# Editing an antibody Fv against PTS transporter subunit EIIB

The target is bacterial PTS transporter subunit EIIB: MNNADIAKKILDKVGGKENVFSNVACMTRLRIGIRDDSKVNIDQLKRVAGVLAVVEADTLQVVLGPGKVNKVAEPFAELTGYPLGSADEDDDTISTDIKQANLQELKSMASQNK

The starting Fv, numbered sequentially along its heavy (H:) and light (L:) chains: VH: EVKLQESGPSLVKPSQTLSLTCSVTGDSITYLLLSWIRQFPGNRLEYMGFVAFSGSAEYNPSLKSRISITRDTSKNQYYLDLNSVTTEDTAVYYCANDGGKYWGQGTTVTVSS VL: DIELTQSPATLSVTPGNSVSISCRASQSVQASSGRVFLFWYQQKSHESPRLLIKYPRGPLSGIPSRFSGSGSGTDFTLSINSVETEDLAVYFCQQNFQEPTTFGGGTKLEIK

Predicted starting complex, target first:
């Protein structure tokens, strides 16, 4: 599967280009700004070839690994129409893990109350 | 924040397997992509490969027939095995988070008879 | 593999002066979008490398503002304005444009 096909599959599993408002590449991860989290199919996104992990934080982070991230991010940004943003916001770190765990717990509690 | 520490033997004989451990502590390691990078005498750096927490691994093609990067999630440990070593594998071996954000302190391995 | 060639191999400077370190790639590490997939690292004696610069040209949080990156296509420069004695180190570039990710051979900065 070529990198453009991987980008298309990622975009489909995150709800299409209308559900995206930004895209940023860093050392190993593609960060995607998502409008409506309910349109993201996390389980299917994890199964896309080349996707090593998915991290839900302030943005949706798709871990692709060194090198490959850039080859996928370029066609992804072409599909969304947003410029591929700077990586200087450090989204290839794990420093957001505590925030992510709290956010996932809050999302789980919200689902139970809905 | 992730903290990384390499360990293993400092001397390995030619033709044997080099086996190293990276012990990981810190916040959540569930999304960790653990890389191995080595530095030869004379400073040259070589990216060796990675393993994701899921067990999925990818390797530098220059090493693909000799290298295995694995993990044990119950111990928060990641492993490098490099088979059939020669003196050219003498280097400082680093584990690193996500290809280079955080690095361990490195462990020196000499391959010598 | 994309080969990165750094020059000079060794650079000697008096504190307060500025220096530039070159990294030249064997093929472009800049995408058609204009995005550059290059990093710079600092490695002090007996330490592991430390990430300094992600393009586009800004230092990471906690890195002194005297460090900056510039360049495009195949030619990149790390600049250090008003070098301080603590800047004694080997500096490496890294491309992340194409698998496998590769490093330059390093430039040793010595302080006179």
């Amino acid at each position: 599967m070529n990198n453009a096909d991987i980008a298309k599959k990622i975009l489909d599993k995150v709800g299409g280009k209308e559900n995206v408002f930004s895209n940023v590449a860093c050392m190993t991860r593609l960060r995607i700004g998502i409008r409506d989290d309910s349109k993201v199919n996390i389980d299917q996104l994890k199964r896309v070839a080349g996707v090593l992990a998915v991290v839900e934080a302030d943005t949706l982070q798709v871990v692709l690994g060194p090198g490959k991230v850039n080859k996928v991010a370029e066609p992804f940004a072409e599909l969304t129409g947003y410029p591929l943003g700077s990586a200087d916001e450090d989204d290839d770190t794990i420093s957001t893990d505590i925030k992510q765990a709290n956010l996932q717990e809050l999302k789980s509690m919200a689902s139970q109350n809905k | 924040e992730v903290k990384l520490q390499e360990s293993g033997p400092s001397l390995v004989k030619p033709s044997q397997t080099l086996s190293l451990t990276c012990s990981v502590t810190g916040d959540s390691i569930t999304y960790l992509l653990l890389s191995w990078i080595r530095q030869f005498p004379g400073n040259r750096l070589e990216y060796m490969g990675f393993v994701a927490f899921s067990g999925s691994a990818e390797y530098n093609p220059s090493l693909k027939s000799r290298i295995s990067i694995t993990r044990d999630t119950s111990k928060n440990q990641y492993y490098l095995d490099l088979n059939s070593v020669t003196t050219e594998d003498t280097a400082v071996y680093y584990c690193a988070n996500d290809g280079g954000k955080y690095w361990g302190q490195g462990t020196t391995v000499t391959v010598s008879s | 593999d994309i080969e990165l060639t750094q020059s000079p191999a060794t650079l000697s400077v008096t504190p307060g002066n500025s220096v530039s370190i070159s990294c030249r790639a064997s093929q472009s590490v800049q995408a058609s979008s204009g995005r550059v997939f290059l990093f710079w690292y600092q490695q002090k004696s007996h330490e592991s490398p430390r990430l300094l610069i992600k393009y586009p040209r800004g230092p990471l949080s906690g890195i002194p503002s005297r460090f900056s990156g510039s360049g495009s296509g195949t030619d990149f420069t790390l600049s250090i304005n008003s070098v301080e004695t603590e800047d004694l180190a080997v500096y490496f570039c890294q491309q992340n444009f194409q698998e496998p990710t590769t490093f330059g051979g390093g430039t040793k900065l010595e302080i006179k």

Every structure and binding effect described here is computed, and none has been measured.

## Candidate 1

H:T30S+H:S54N gives a predicted gain and becomes the incumbent. In CDR-H2, the longer H:N54 rests against target L52 (target residues take no prefix), which serine only grazed. In CDR-H1, H:S30 brushes I94, where threonine had no steady partner. The pose shifts, also bringing H:A52 onto L52 and H:F53 onto A110. Better coverage of L52 may help, but neither edit can be credited alone.

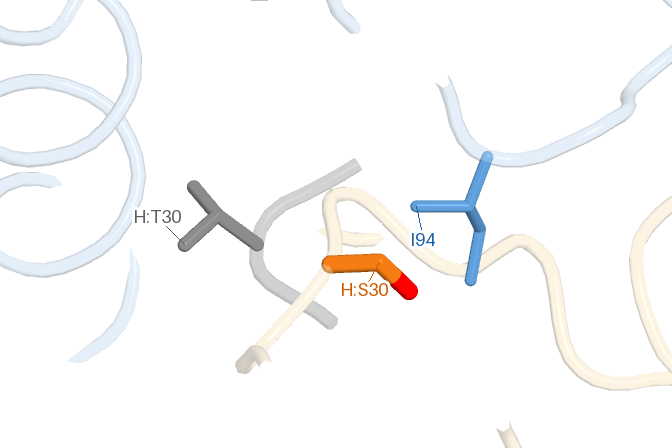
H:T30S near I94, with the old binder superposed on the new pose, the old side chain gray, the new one orange and the target blue. Each close-up shows one of several predicted models, with close polar atoms joined by dashes; a bond that most other predictions lack is treated as absent in the text.

## Candidate 2

With L:F39Y+L:N96V, predicted affinity decreases. In CDR-L3, the L:N96 amide hydrogen-bonds to the backbone of M27 and G67 and lies against P66. Valine has no polar side chain and keeps only the main-chain bond to N70. That seems the likelier cost, since either ring at L:39 meets M27.

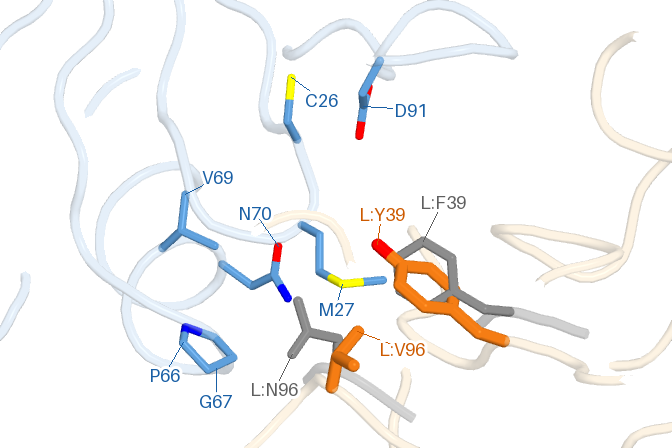
L:N96V and L:F39Y, with M27, P66, G67 and N70.

## Candidate 3

L:L60M+L:Q98I comes out far behind in the prediction. L:L60 in CDR-L2 only skims D90, as L:Q98 in CDR-L3 does K71. The variant cannot be placed reliably on the target, and such marginal contacts do not explain why.

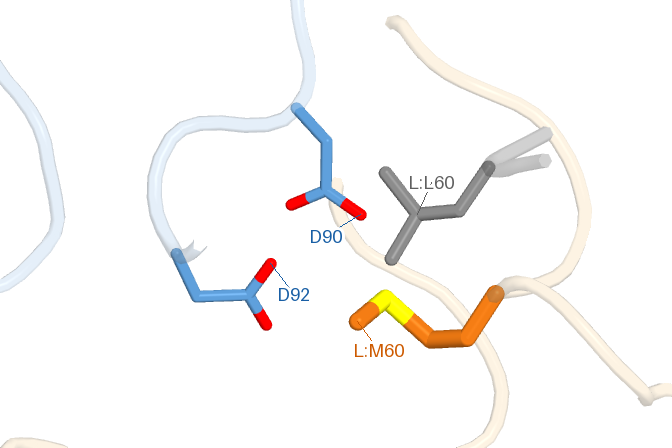
L:L60M, with D90 and D92.

## Candidate 4

H:I29D+H:D98Y is a much poorer predicted binder, with no dependable pose. Tyrosine removes the charge that lets H:D98 in CDR-H3 form a salt bridge with R29. H:I29 hardly reaches L103, but a carboxylate at this hydrophobic position could unsettle CDR-H1, so either edit may be responsible.

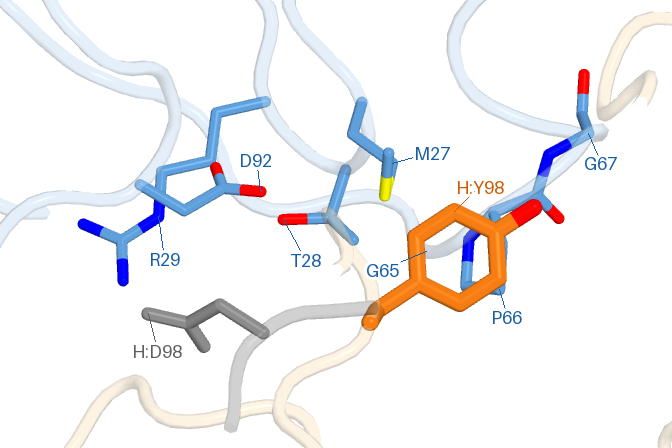
H:D98Y superposed on the earlier pose, with T28, R29 and D92.

## Candidate 5

Predicted affinity increases with H:L32Y+L:R35N, and both edits are carried forward. In CDR-L1, L:R35 bonded to the backbone of L84 and G85 and leaned on S86; the shorter asparagine instead sits against E74 and hydrogen-bonds to it. H:Y32 just reaches R29, where leucine had no steady contact. The pose shifts, bringing L:F97 onto K71 and L:T101 onto P66, so the benefit may lie partly in the new seating.

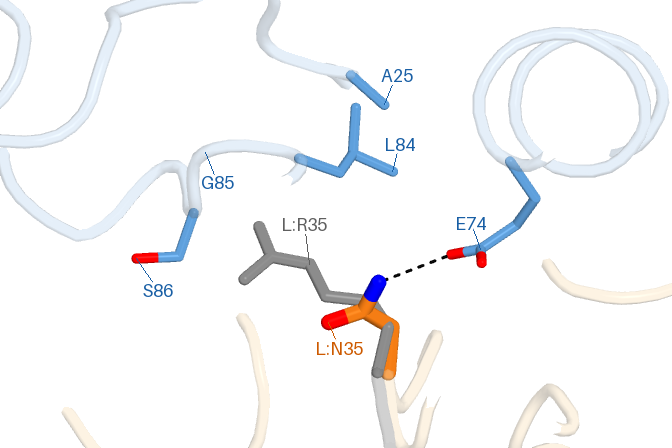
L:R35N, with E74, L84, G85 and S86.

## Candidate 6

L:A31K+L:K54I is a predicted loss. L:A31 fits against E74, but lysine finds no steady partner despite its complementary charge, perhaps because it is too long. Framework L:K54 lightly touched C26, M27 and A87; isoleucine puts a nonpolar group against acidic E89. The shifted pose adds an L:E99 salt bridge to K71 but loses the packing of L:F37 on E74 and L:F97 on K71.

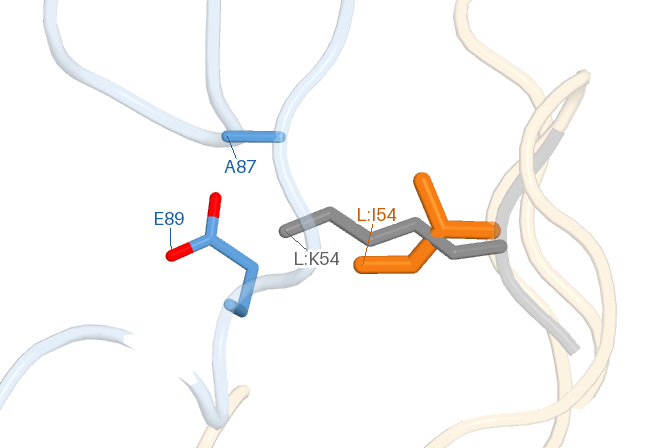
L:K54I near A87 and E89, with the old binder superposed on the new pose.

## Candidate 7

For H:L33R+H:K101Q, predicted affinity is far lower, and the pose is uncertain. H:L33 in CDR-H1 makes a hydrophobic contact with V63, where a long, charged arginine would probably fit badly. H:K101 has no steady partner in this incumbent, which points toward H:L33R without isolating it.

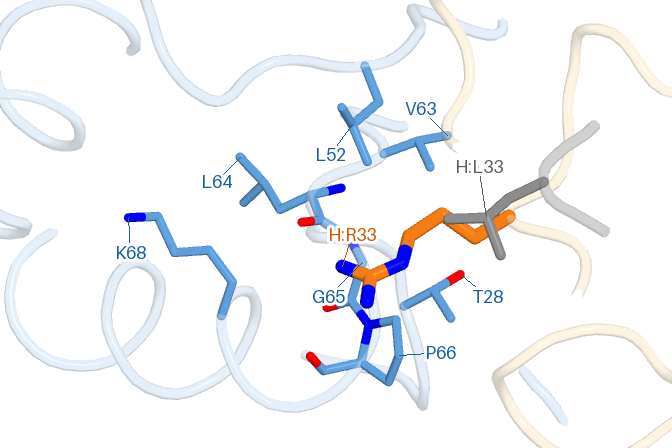
H:L33R superposed on the earlier pose, with T28, L52 and V63.

## Candidate 8

H:Y102A+L:T101G brings a large predicted loss and leaves no trustworthy pose. Glycine removes the CDR-L3 side chain that rests on P66, while H:Y102 in CDR-H3 has no consistent target contact here. Both truncations could deprive their loops of internal support.

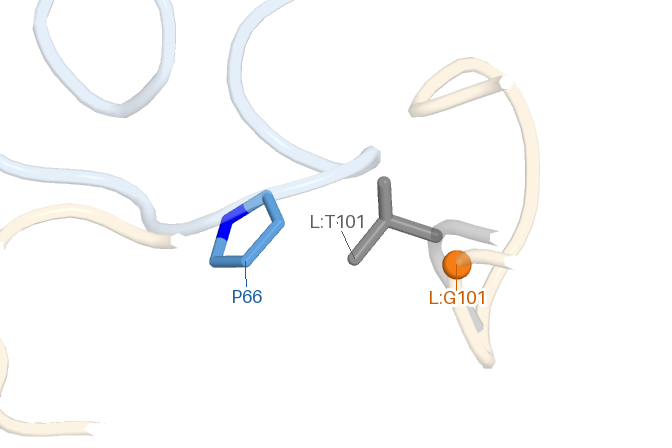
L:T101G, with P66.

## Candidate 9

H:F50Y+H:D98E leaves predicted affinity about level, so the incumbent stays. H:Y50 covers L52 and P66 as phenylalanine did. H:E98 keeps the R29 salt bridge and adds a hydrogen bond to T28, but lies near acidic D91, much as aspartate lay near D92. Elsewhere H:E58 pairs with K68, while L:N35 loses its bond to E74. Preserving the ring and the charge appears to be tolerated.

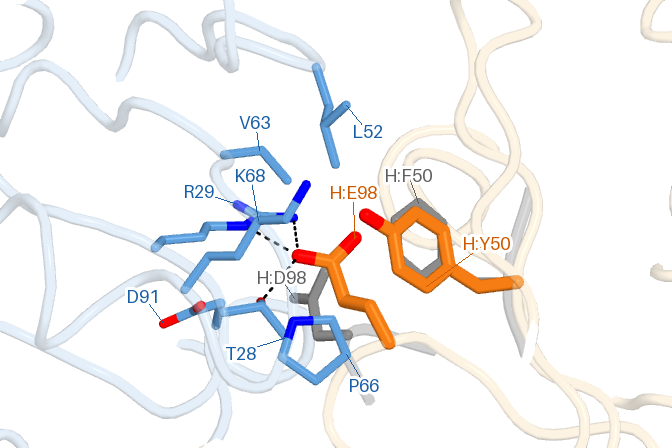
H:D98E and H:F50Y, with T28, R29, L52, P66 and D91.

## Candidate 10

H:A52F+L:F37T comes out behind in the prediction. The small H:A52 sat against L52, whereas phenylalanine reaches A53 and V63 in a shifted pose. In CDR-L1, the L:F37 ring spanned N70, E74 and L84, and threonine retains only N70. Added bulk in one loop and lost coverage in the other could both contribute.

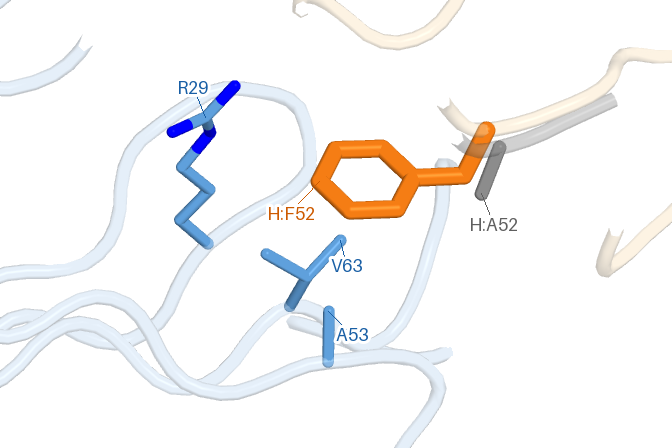
H:A52F near R29, A53 and V63, with the old binder superposed on the new pose.

## Candidate 11

H:G99N+L:F97W is a better predicted binder and takes over as the incumbent. In CDR-H3, glycine only grazed M27; H:N99 hydrogen-bonds to the E89 backbone and nestles against E89 and D92. In CDR-L3, the broader indole of L:W97 extends the K71 contact to N70 and E74 along the same helix. Both edits add contacts, so their shares are unknown.

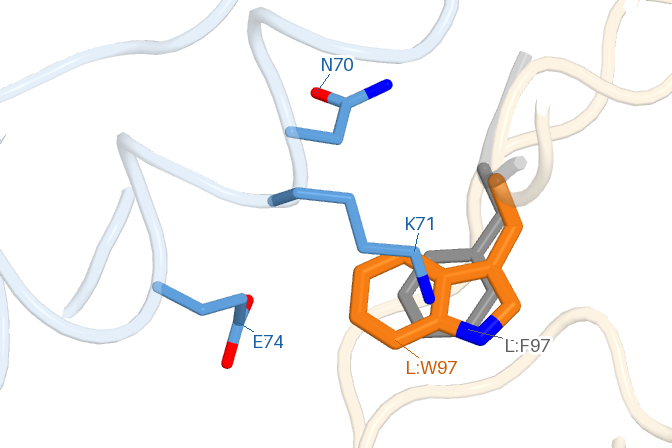
L:F97W near N70, K71 and E74, with the old binder superposed on the new pose.

## Candidate 12

Predicted affinity is lower with L:L60V+L:N96T. Neither residue at L:60 engages the target steadily. L:T96 touches M27 and bonds to G67 and N70 through its main chain, but the amide's hydrogen bonds are gone. As the pose shifts, L:S32 replaces L:S33 and L:N35 in bonding to E74. Together with the earlier valine, this suggests that a short, branched residue cannot stand in for L:N96.

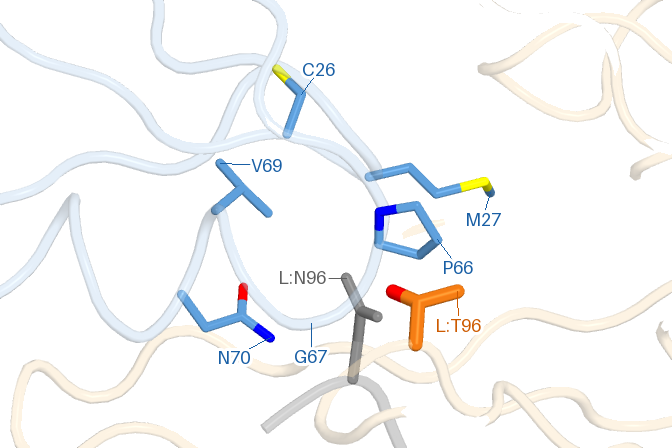
L:N96T, with M27, P66, G67 and N70.

## Candidate 13

H:S30G+H:K101D makes a poorer predicted binder. In this incumbent H:K101 forms a salt bridge with D90; aspartate loses it and may be repelled by that acidic stretch. H:G30 gives up only a glancing contact with L106, though it could also loosen CDR-H1.

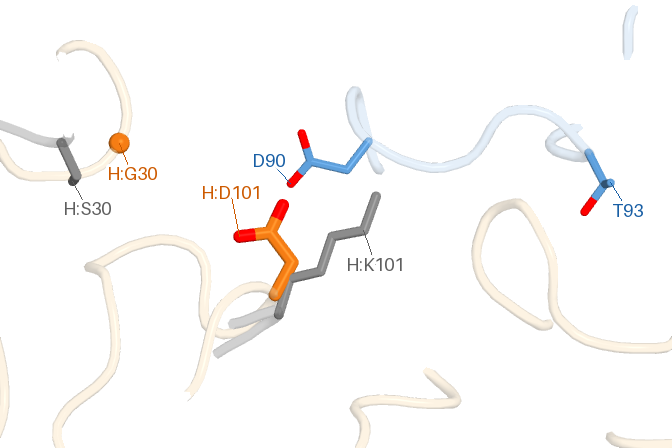
H:K101D and H:S30G, with D90 and T93.

## Candidate 14

Predicted affinity decreases sharply with H:N99D+L:N35G. Aspartate cannot donate the hydrogen bond that H:N99 made to the E89 backbone, and it leaves E89 and D92 for a faint touch on M27, plausibly through charge repulsion. L:G35 loses the bond to E74 and merely skirts L84 and G85. The pose shifts, and L:F37 comes away from E74 and L84.

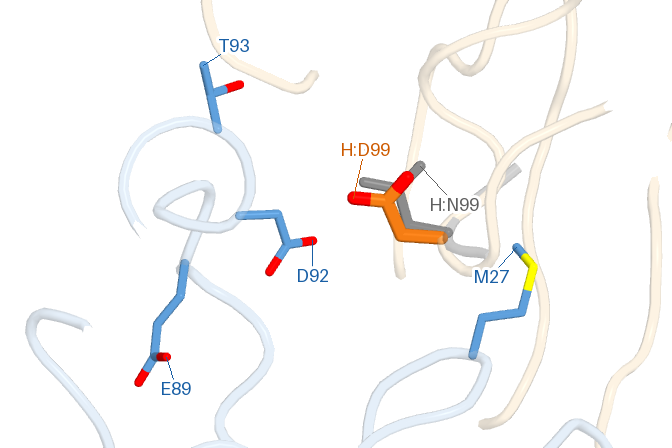
H:N99D, with M27, E89 and D92.

## Candidate 15

L:N35M+L:E99Q also comes out far behind in the prediction. Methionine trades the E74 hydrogen bond for packing against A25, L84, G85 and S86. In CDR-L3, L:E99 lay against G67 and K68, whereas neutral glutamine moves to P66 as the pose shifts. The new packing apparently cannot offset the lost bond and the lost negative charge near K68.

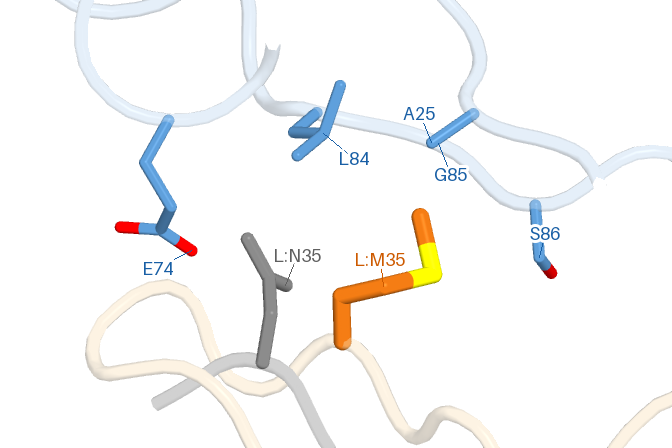
L:N35M, with A25, E74, L84, G85 and S86.

## Candidate 16

H:N54V+L:S61N comes out about even in the prediction and is not kept. Valine exchanges firm contact with L52 for light touches on L52, M109, A110 and N113. In CDR-L2, L:N61 hydrogen-bonds to D88, which serine scarcely reached, and the shifted pose lets L:R57 form a salt bridge with D88. The changes may simply cancel.

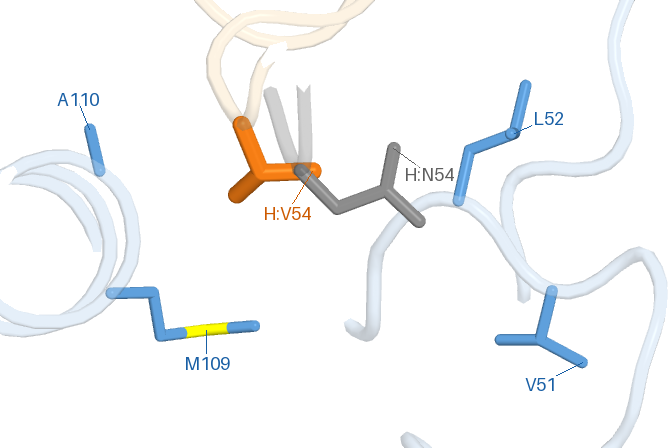
H:N54V, with V51, L52, M109 and A110.

## The final design and what the target wants

Candidate 11 is the best overall, a much better predicted binder than the start. It carries H:T30S+H:S54N, H:L32Y+L:R35N and H:G99N+L:F97W.

Its sequence: VH: EVKLQESGPSLVKPSQTLSLTCSVTGDSISYYLLSWIRQFPGNRLEYMGFVAFNGSAEYNPSLKSRISITRDTSKNQYYLDLNSVTTEDTAVYYCANDNGKYWGQGTTVTVSS VL: DIELTQSPATLSVTPGNSVSISCRASQSVQASSGNVFLFWYQQKSHESPRLLIKYPRGPLSGIPSRFSGSGSGTDFTLSINSVETEDLAVYFCQQNWQEPTTFGGGTKLEIK

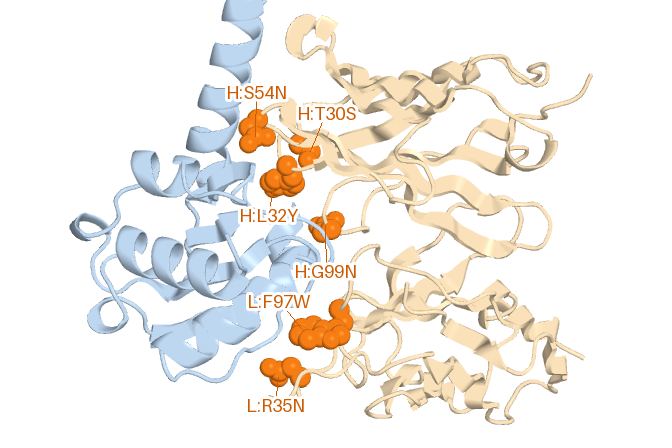
The final complex, with the target pale blue, the binder pale orange and side chains that differ from the start as orange spheres.

The predictions favor hydrophobic cover over L52, V63 and P66, supplied by H:L33, an aromatic ring at H:50, a small H:A52 and L:T101. Along the helix bearing N70, K71 and E74, they favor broad rings at L:37 and L:97, a small residue at L:31, and compact hydrogen-bond donors at L:33 and L:35.

Where the target offers backbone, asparagine is preferred: L:N96 for M27 and G67, and H:N99 for E89. The favored charges are complementary, with an acid at H:98 for R29, lysine at H:101 for D90 and probably glutamate at L:99 near K68.

Because the edits came in pairs, each preference is an inference. With that caution, the predictions argue against acids at H:99 or H:101, arginine at H:33, valine or threonine at L:96, and edits that remove the R29 salt bridge or the L:35 hydrogen bond to E74.